Mutating an antibody against a DUF7265 domain-containing protein

This site on a DUF7265 domain-containing protein from Ermolyevavirinae posed a mixed chemical problem. Its strands carried aromatic and aliphatic side chains beside charged ones, so an antibody had to cover greasy surface without leaving nearby polar groups unpaired. All structures and binding effects here came from computation, and none was measured.

Target: MAYQIFSSDKKGIGEIIELPISPEYAHCFAGVRYFDSNDAQIIPSAGSVNIMAKHLTNNNYDEVVNADLDATEAGAEAEWGGNVTAVKVTPSSLAGTDLATYQLVVVQNLS

Starting antibody Fv: VH: QITLKESGPTLVKPTQTLTLTCTVSGFSLTRSGVHWIRQPPGKALEWLGVIWGSGRTLYNAAFMSRLTITKDNSKNQVVLTMNNMDPVDTATYYCARLVIFSLTFAYWGQGTLVTVSS VL: DIQMTQSPSSLSASVGDRVTITCKASQDINKYLAWYQQKPGKAPKLLIYDASTRATGVPDRFSGSGYGTDFTFTISSLQPEDIATYFCQQANSLLATFGQGTKLEIK

A model of the two together, with the target as the first chain:
């Protein structure tokens, strides 16, 4: 079974991303990409995002593996297992020349 | 600067077990997965498997019966173990880091050639 | 597994020539196709991802196009430093599969 990629809508760098996840995915991993005002991908000069997952039987968000992603580190990855119904991405102190939006990218495995 | 470097024996006899070490710097193994990819002389690259920050692994089905990937986060080392080596396993072995948005490999080690012969 | 077939397997061209290499996937991979350059004795270098997007620092003489199963990589004006083998990779799944490569030589 191949992994599938999907992404959230882009949000402004002060906004929270909430993204529904189907609980049947056994393993997911994710990263964040950042854009300038012309939708060109850039690397921020500072800041981070925090990723939390809401579990199927629990309405509370808990941190995922490697939940705090340094925005200046290209290719940083967070990950979670099955029984997750949503993830929440909370930005913190994101900065960069003409930095405008960010987006969560999720790779997920059904088995 | 993100770097990866493979080390281990360059010659292995048939049936023996290969052990290769990838030493990383510029990132923590708890924050990113490390992939193993090999290239037989004059042939296509073959993806072998990955170990993620959590320690979870995924292996190419063609190799999974004899392939193990482990790591020591405090030593910045990822270890490939491949049992029952055969001359067809002669290849340059690379460790690499994935860029998740494109599922491509932007960071590679220099590679180490492993020859399997009697 | 998604199989990747490249053509040609080798190619000889002159400095300044336009070079074209093709890659065919055994099934629809959308735009998720990458191109790598590999010089003798070196690790691959990522040039193109998402069929047509150049990686950072890659000269604009390198370009890519395609969608679905048929993809094309082009060097608009061949330079001496472009001697290498070029590979495609399907990036439609984590089980990456690669083309057999095209060896490019300069006459």
């Amino acid at each position: 079974m191949a992994y599938q990629i999907f992404s959230s809508d882009k949000k402004g760098i002060g906004e929270i991303i909430e993204l529904p996840i189907s609980p049947e995915y056994a393993h997911c991993f994710a990263g964040v990409r950042y854009f300038d005002s012309n939708d060109a991908q850039i690397i921020p000069s500072a800041g981070s995002v925090n990723i939390m997952a809401k579990h199927l039987t629990n309405n509370n968000y808990d941190e995922v593996v490697n939940a705090d992603l340094d925005a200046t580190e290209a290719g940083a990855e967070a990950e979670w297992g099955g029984n997750v119904t949503a993830v929440k991405v909370t930005p913190s102190s994101l900065a960069g020349t003409d930095l405008a939006t960010y987006q969560l990218v999720v790779v997920q495995n059904l088995s | 600067q993100i770097t990866l470097k493979e080390s281990g024996p360059t010659l292995v006899k048939p049936t023996q077990t290969l052990t290769l070490t990838c030493t990383v710097s510029g990132f923590s193994l708890t924050r990113s997965g490390v992939h193993w990819i090999r290239q037989p002389p004059g042939k296509a690259l073959e993806w072998l498997g990955v170990i993620w920050g959590s320690g979870r692994t995924l292996y190419n089905a063609a190799f999974m019966s004899r392939l193990t990937i482990t790591k020591d986060n405090s030593k910045n080392q990822v270890v490939l173990t491949m049992n029952n080596m055969d001359p067809v396993d002669t290849a340059t072995y690379y460790c690499a880091r994935l860029v998740i948005f494109s599922l491509t490999f932007a960071y590679w080690g220099q590679g180490t050639l492993v020859t399997v012969s009697s | 597994d998604i199989q990747m077939t490249q053509s040609p397997s080798s190619l000889s061209a002159s400095v300044g020539d336009r070079v074209t290499i093709t890659c065919k996937a055994s099934q629809d991979i959308n735009k998720y196709l990458a191109w790598y350059q590999q010089k003798p004795g070196k690790a691959p270098k990522l040039l193109i991802y998402d069929a047509s997007t150049r990686a950072t620092g890659v000269p604009d003489r390198f370009s890519g196009s395609g969608y679905g199963t048929d993809f094309t990589f082009t060097i608009s004006s061949l330079q001496p430093e472009d001697i290498a083998t070029y590979f495609c990779q399907q990036a439609n799944s984590l089980l990456a599969t690669f083309g057999q490569g095209t060896k490019l030589e300069i006459k």

Numbering is sequential along each chain. Antibody residues are labelled heavy or light, and unlabelled residues are the target's.

The first variant put glutamine in place of heavy Arg31 and heavy Arg56, aspartate in place of heavy Ser32, and threonine in place of heavy Arg97. The arginines had respectively paired with Glu73, rested on His27 and bonded to the Ala74 and Gly75 backbone, while the serine grazed Glu77. Predicted affinity fell sharply, and no reliable complex emerged. Losing positive charge and adding an acid near glutamates probably hurt.

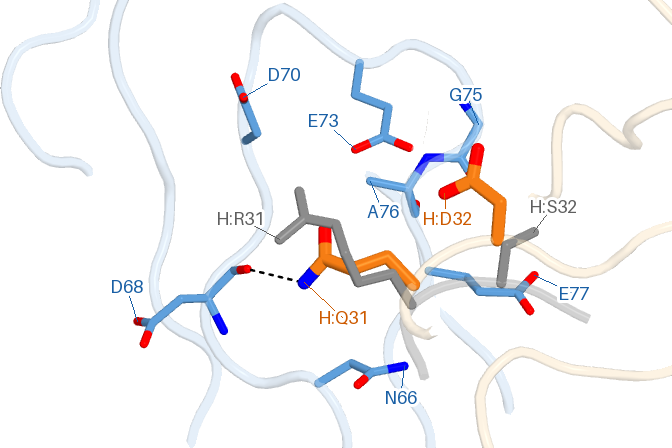
Glutamine in place of heavy Arg31 and aspartate in place of heavy Ser32 near Glu73 and Glu77, with old side chains gray, new ones orange and target residues blue. Only one of the repeated predictions is pictured each time, with dashes for its possible hydrogen bonds; the text goes by what most predictions agree on, which may be fewer bonds.

Next came phenylalanine in place of heavy Ile100, which touched Phe29, Ala30 and Val107. Predicted binding hardly changed, and isoleucine stayed. The ring also reached Gly31 and Glu77, but heavy Leu98 lost Phe29, perhaps cancelling the gain.

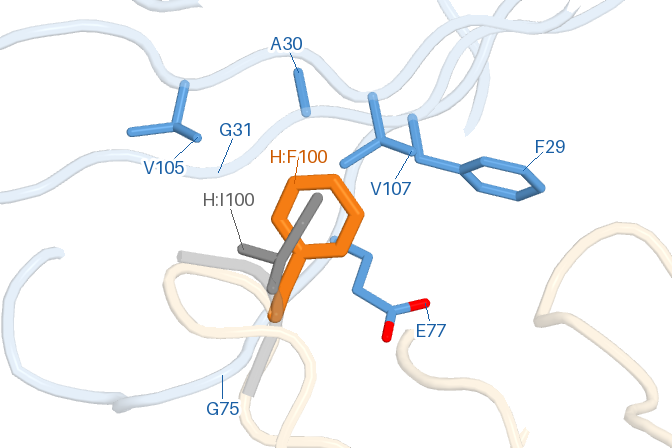
Phenylalanine in place of heavy Ile100, near Phe29 and Val107.

Asparagine was tried in place of heavy Ser54, which lay against Val65 and hydrogen-bonded to Glu79 through both backbone and side chain. This was computed to be highly unfavorable, leaving no dependable structure to explain why.

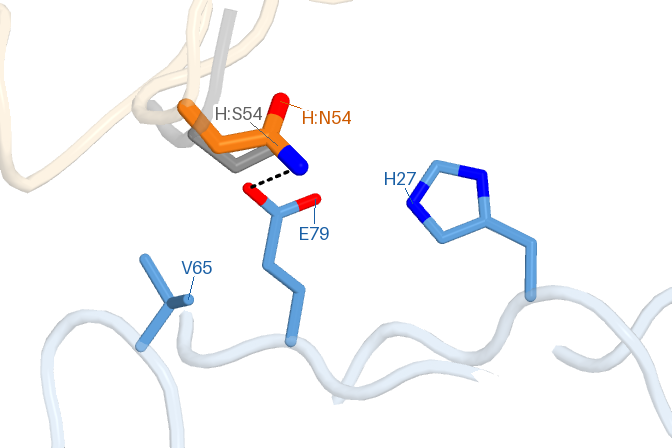
Asparagine in place of heavy Ser54, near Val65 and Glu79.

Methionine in place of the same serine left predicted affinity about level and was not kept. It preserved the packing and the backbone bond to Glu79, so neither greater size nor the missing hydroxyl seemed to explain the asparagine result.

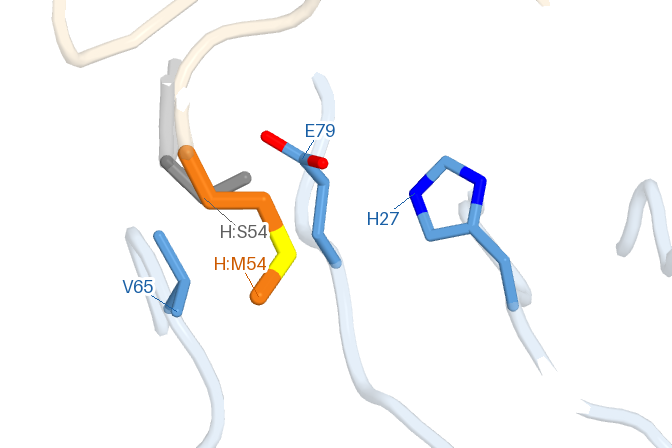
Methionine in place of heavy Ser54, near Val65 and Glu79.

Another variant combined leucine in place of heavy Ser32 and heavy Ile100, tryptophan in place of heavy Arg56, and valine in place of light Leu94. The originals had touched a surface including Tyr3, His27 and Phe29. It was expected to be a far weaker binder. Its placement was uncertain, and no single mutation could be blamed.

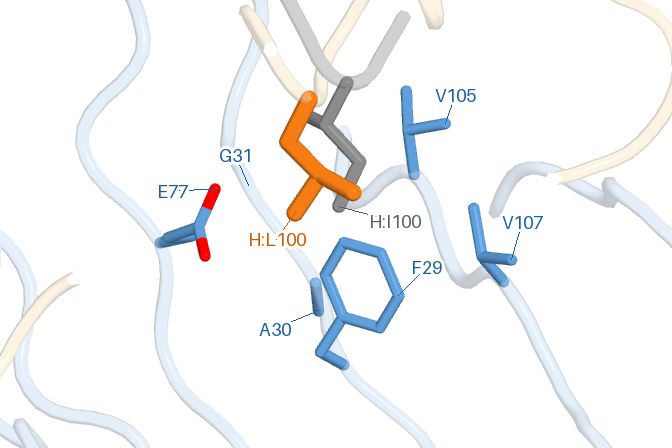
Leucine in place of heavy Ile100, near Phe29 and Val107.

Phenylalanine then went in place of heavy Trp52, which lay among Tyr3, His27, Phe29 and Glu79. The mutation was predicted to improve binding greatly and was carried forward. The smaller ring kept all those neighbors except Tyr3. It may have fitted more comfortably, though contacts alone did not explain so large a gain.

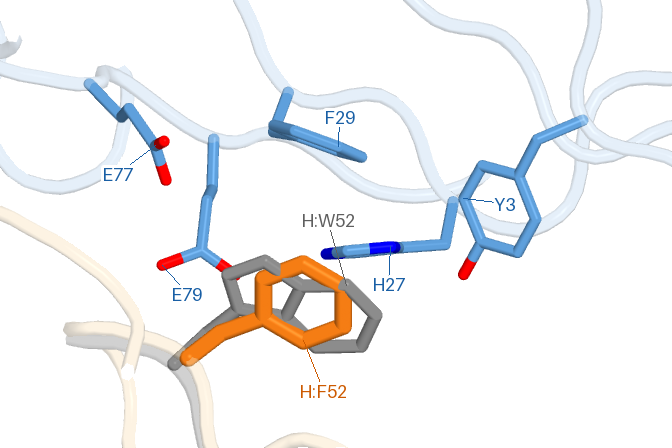
Phenylalanine in place of heavy Trp52, near Tyr3, His27, Phe29 and Glu79.

On that background, tyrosine was put in place of heavy Phe101, which covered Gly31, Val32, Arg33 and Val105. Predicted affinity fell. Tyrosine hydrogen-bonded to Gln41 but left Gly31 and Val32, apparently a poor exchange for close packing.

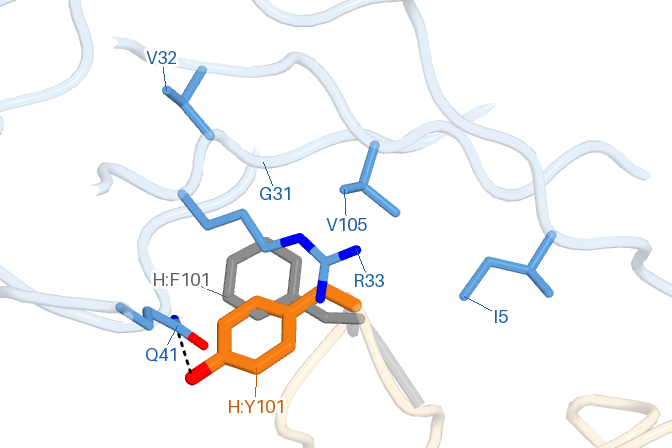
Tyrosine in place of heavy Phe101, near Val32, Arg33 and Gln41.

Threonine was tested in place of heavy Arg31, which touched Asn66, formed a salt bridge with Glu73 and paired backbones with Glu77. The computed effect was about neutral, so arginine remained. Threonine kept the backbone pairing and hydrogen-bonded to Glu73, suggesting that the charge was dispensable.

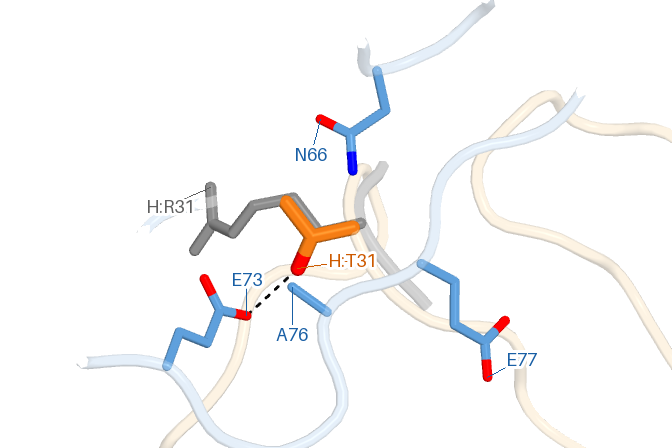
Threonine in place of heavy Arg31, near Asn66, Glu73 and Glu77.

The next variant had glutamine in place of heavy Arg56, asparagine in place of heavy Arg97, glutamate in place of heavy Leu98 and leucine in place of heavy Ile100. Their predecessors had contacted His27, the Gly75 loop and the Phe29 patch. Binding was predicted to weaken greatly. The antibody shifted, and although the glutamine bonded to Tyr3 and His27, the asparagine and glutamate found no stable partners. An acid probably suited the greasy patch poorly.

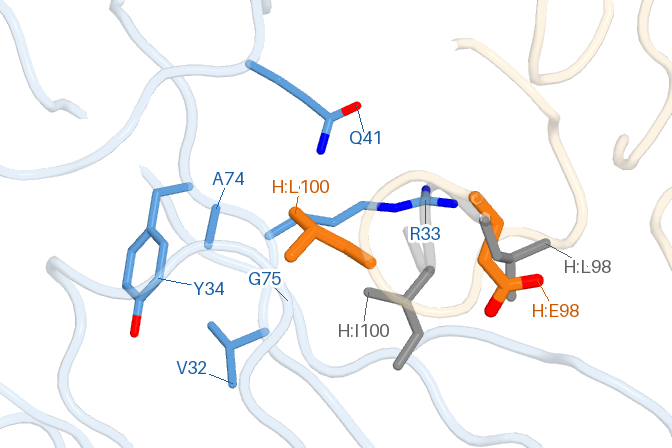
Leucine in place of heavy Ile100 and glutamate in place of heavy Leu98, with Arg33, Gln41 and Gly75, the old binder overlaid on the new pose.

Histidine went in place of heavy Phe27 and heavy Arg97, with asparagine in place of heavy Arg31 and arginine in place of heavy Phe52. Heavy Phe27 had no lasting contact, while the others held the Glu73 to Gly75 loop and the His27 and Phe29 rings. The combination was computed to be very unfavorable. The new arginine paired with Glu77 but left His27, and heavy Leu98 lost Phe29, so lost packing may have outweighed the salt bridge.

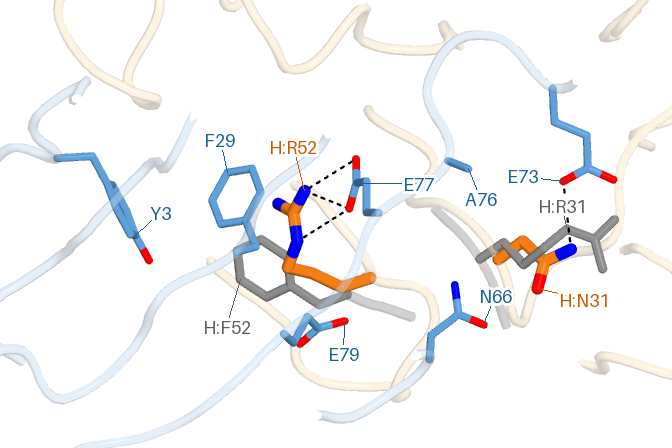
Asparagine in place of heavy Arg31 and arginine in place of heavy Phe52, near Phe29, Glu73 and Glu77.

Phenylalanine was then tried alone in place of heavy Arg97, the hydrogen-bond donor to the Ala74 and Gly75 backbone. It was predicted to impair binding. The ring still lay on Gly75 but could not supply those bonds, the likely cost.

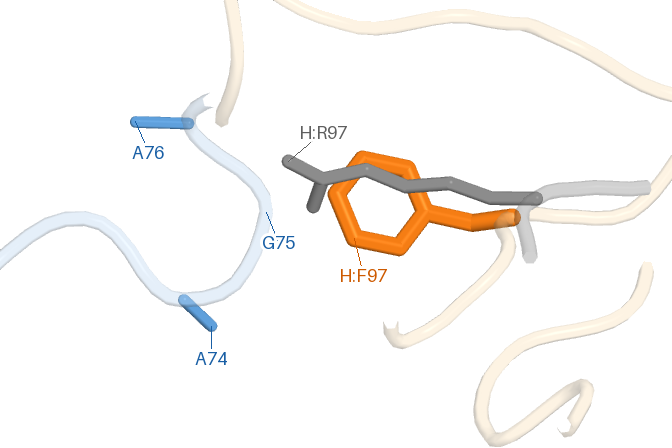
Phenylalanine in place of heavy Arg97, near Ala74 and Gly75.

Glutamine came next, in place of heavy Leu58, which rested against Met1 and Tyr3. Predicted affinity rose, making this the best design so far. The amide stayed against Tyr3 and hydrogen-bonded to it and Asn109, probably a better match for this partly polar edge.

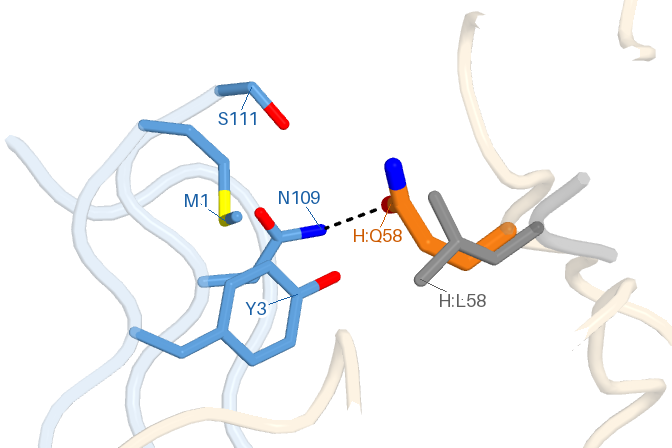
Glutamine in place of heavy Leu58, near Met1, Tyr3 and Asn109.

A further variant carried tyrosine in place of heavy Arg31, tryptophan in place of heavy Phe52, histidine in place of heavy Leu98 and isoleucine in place of light Asn92. The heavy residues had engaged Glu73, His27 and Phe29, while the light one brushed Tyr3 and Gln4. A much weaker binder was expected, with no trustworthy arrangement to inspect. Restoring tryptophan plausibly contributed, given the earlier comparison.

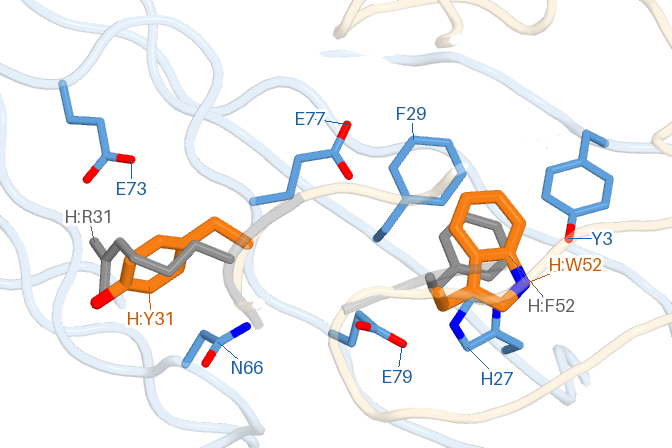
Tyrosine in place of heavy Arg31 and tryptophan in place of heavy Phe52, near His27, Phe29 and Glu73.

Phenylalanine was tried again in place of heavy Ile100, now touching Phe29, Ala30, Gly31 and Val107. This time it was predicted to weaken binding. The residue made a backbone bond to Arg33 but abandoned the hydrophobic patch, which likely explained the loss.

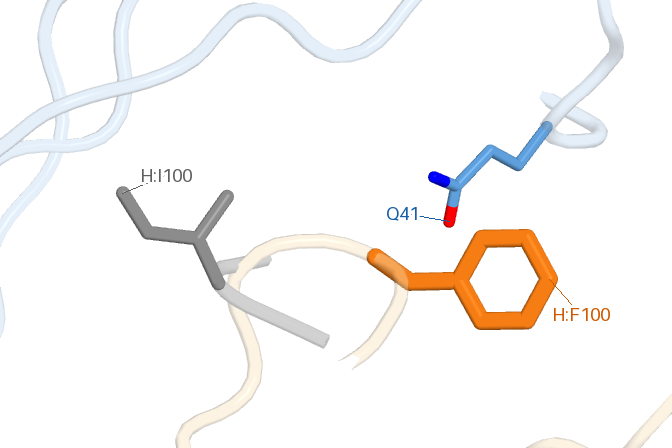
Phenylalanine in place of heavy Ile100, near Gln41, the old binder overlaid on the new pose.

Leucine in place of heavy Thr30, which only skimmed Asn66, made little difference to predicted binding and was not retained. It remained just as peripheral, presumably with little surface to bury.

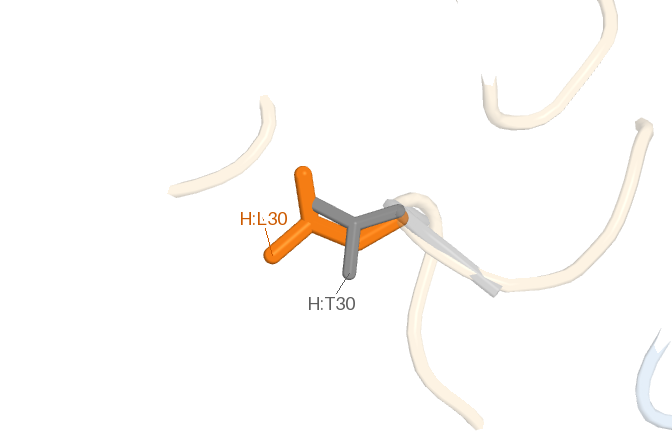
Leucine in place of heavy Thr30, with no target residue close enough to draw.

Serine in place of heavy Thr30 was then combined with leucine in place of heavy Gln58 and glutamine in place of heavy Arg97 and heavy Phe101. The old partners included Asn66, Asn109, Gly75 and Val105, respectively. Predicted affinity dropped steeply. New hydrogen bonds reached Asn66, Val32 and Arg33, but apparently could not offset losing the Val105 packing and the bonds of heavy Gln58 and heavy Arg97.

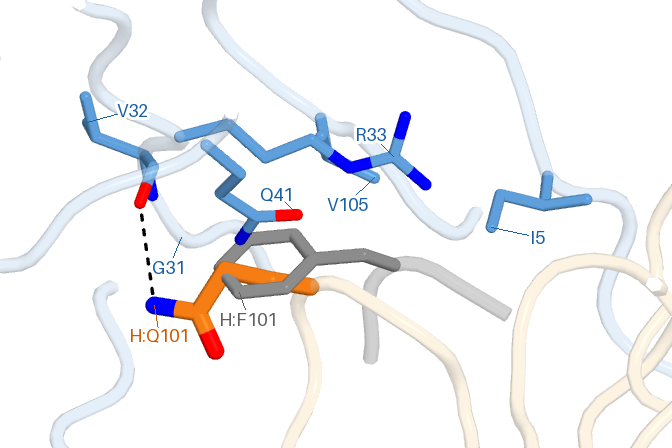
Glutamine in place of heavy Phe101, near Val32, Arg33 and Val105.

Another variant put threonine in place of heavy Arg31, serine in place of heavy Val99, phenylalanine in place of heavy Ile100 and tyrosine in place of light Ser93. The valine had no regular partner, while the others touched Glu73, the Phe29 patch and Tyr3, respectively. Together they were predicted to strengthen binding and were kept. Heavy Phe100 covered Phe29, Ala30, Gly31, Glu77 and Val105, its backbone bonding to Arg33 and Ala74. Light Tyr93 met Gln4, and heavy Arg97 took over the Glu73 salt bridge, although hydrogen bonds from heavy Gln58 and to the Gly75 backbone were lost. Heavy Ser99, grazing Ala74 and Gly75, may have helped seat the ring, but no mutation could be credited alone.

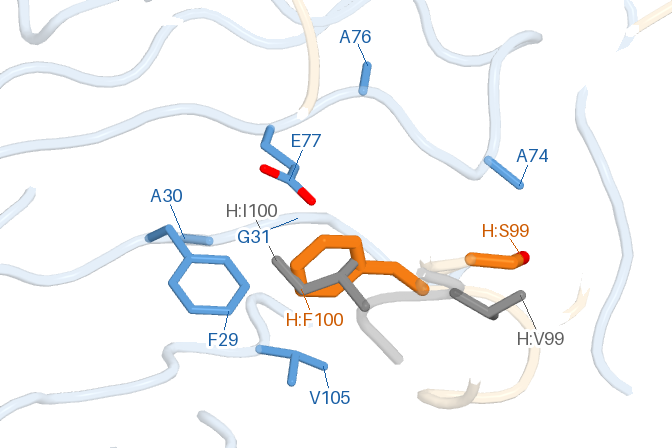
Phenylalanine in place of heavy Ile100 and serine in place of heavy Val99, near Phe29, Ala74 and Val105, the old binder overlaid on the new pose.

That variant was the best overall, with a confidently modelled interface and far stronger predicted binding than the start: VH: QITLKESGPTLVKPTQTLTLTCTVSGFSLTTSGVHWIRQPPGKALEWLGVIFGSGRTQYNAAFMSRLTITKDNSKNQVVLTMNNMDPVDTATYYCARLSFFSLTFAYWGQGTLVTVSS VL: DIQMTQSPSSLSASVGDRVTITCKASQDINKYLAWYQQKPGKAPKLLIYDASTRATGVPDRFSGSGYGTDFTFTISSLQPEDIATYFCQQANYLLATFGQGTKLEIK

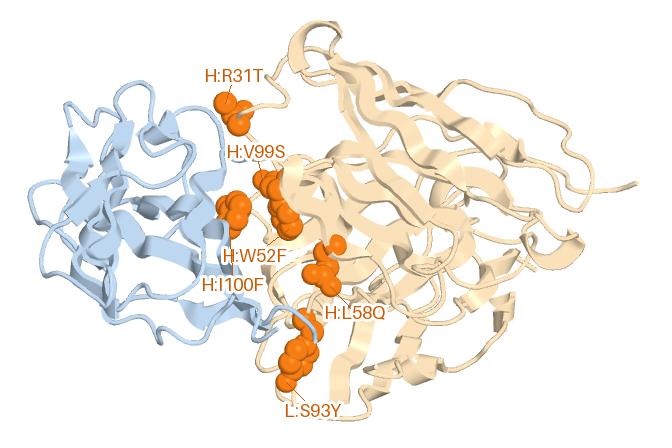
The final complex, with the target pale blue, the antibody pale orange and side chains that differ from the start as orange spheres.

Overall, the predictions favored hydrophobic cover over Phe29 and its neighbors, supplied by heavy Phe52, heavy Leu98, heavy Phe100 and light Leu94. Phenylalanine in place of heavy Trp52 was the clearest single gain, whereas heavy Phe100 was favored only alongside other mutations. Heavy position 101 preferred phenylalanine to tyrosine. Around this core, the predictions favored an amide at heavy position 58, arginine at heavy position 97, and backbone hydrogen bonds to Glu77 and Glu79 from heavy positions 31, 33, 53 and 54. They argued against asparagine at heavy position 54 and, less directly, against trading the packing around Phe29 for charged side chains.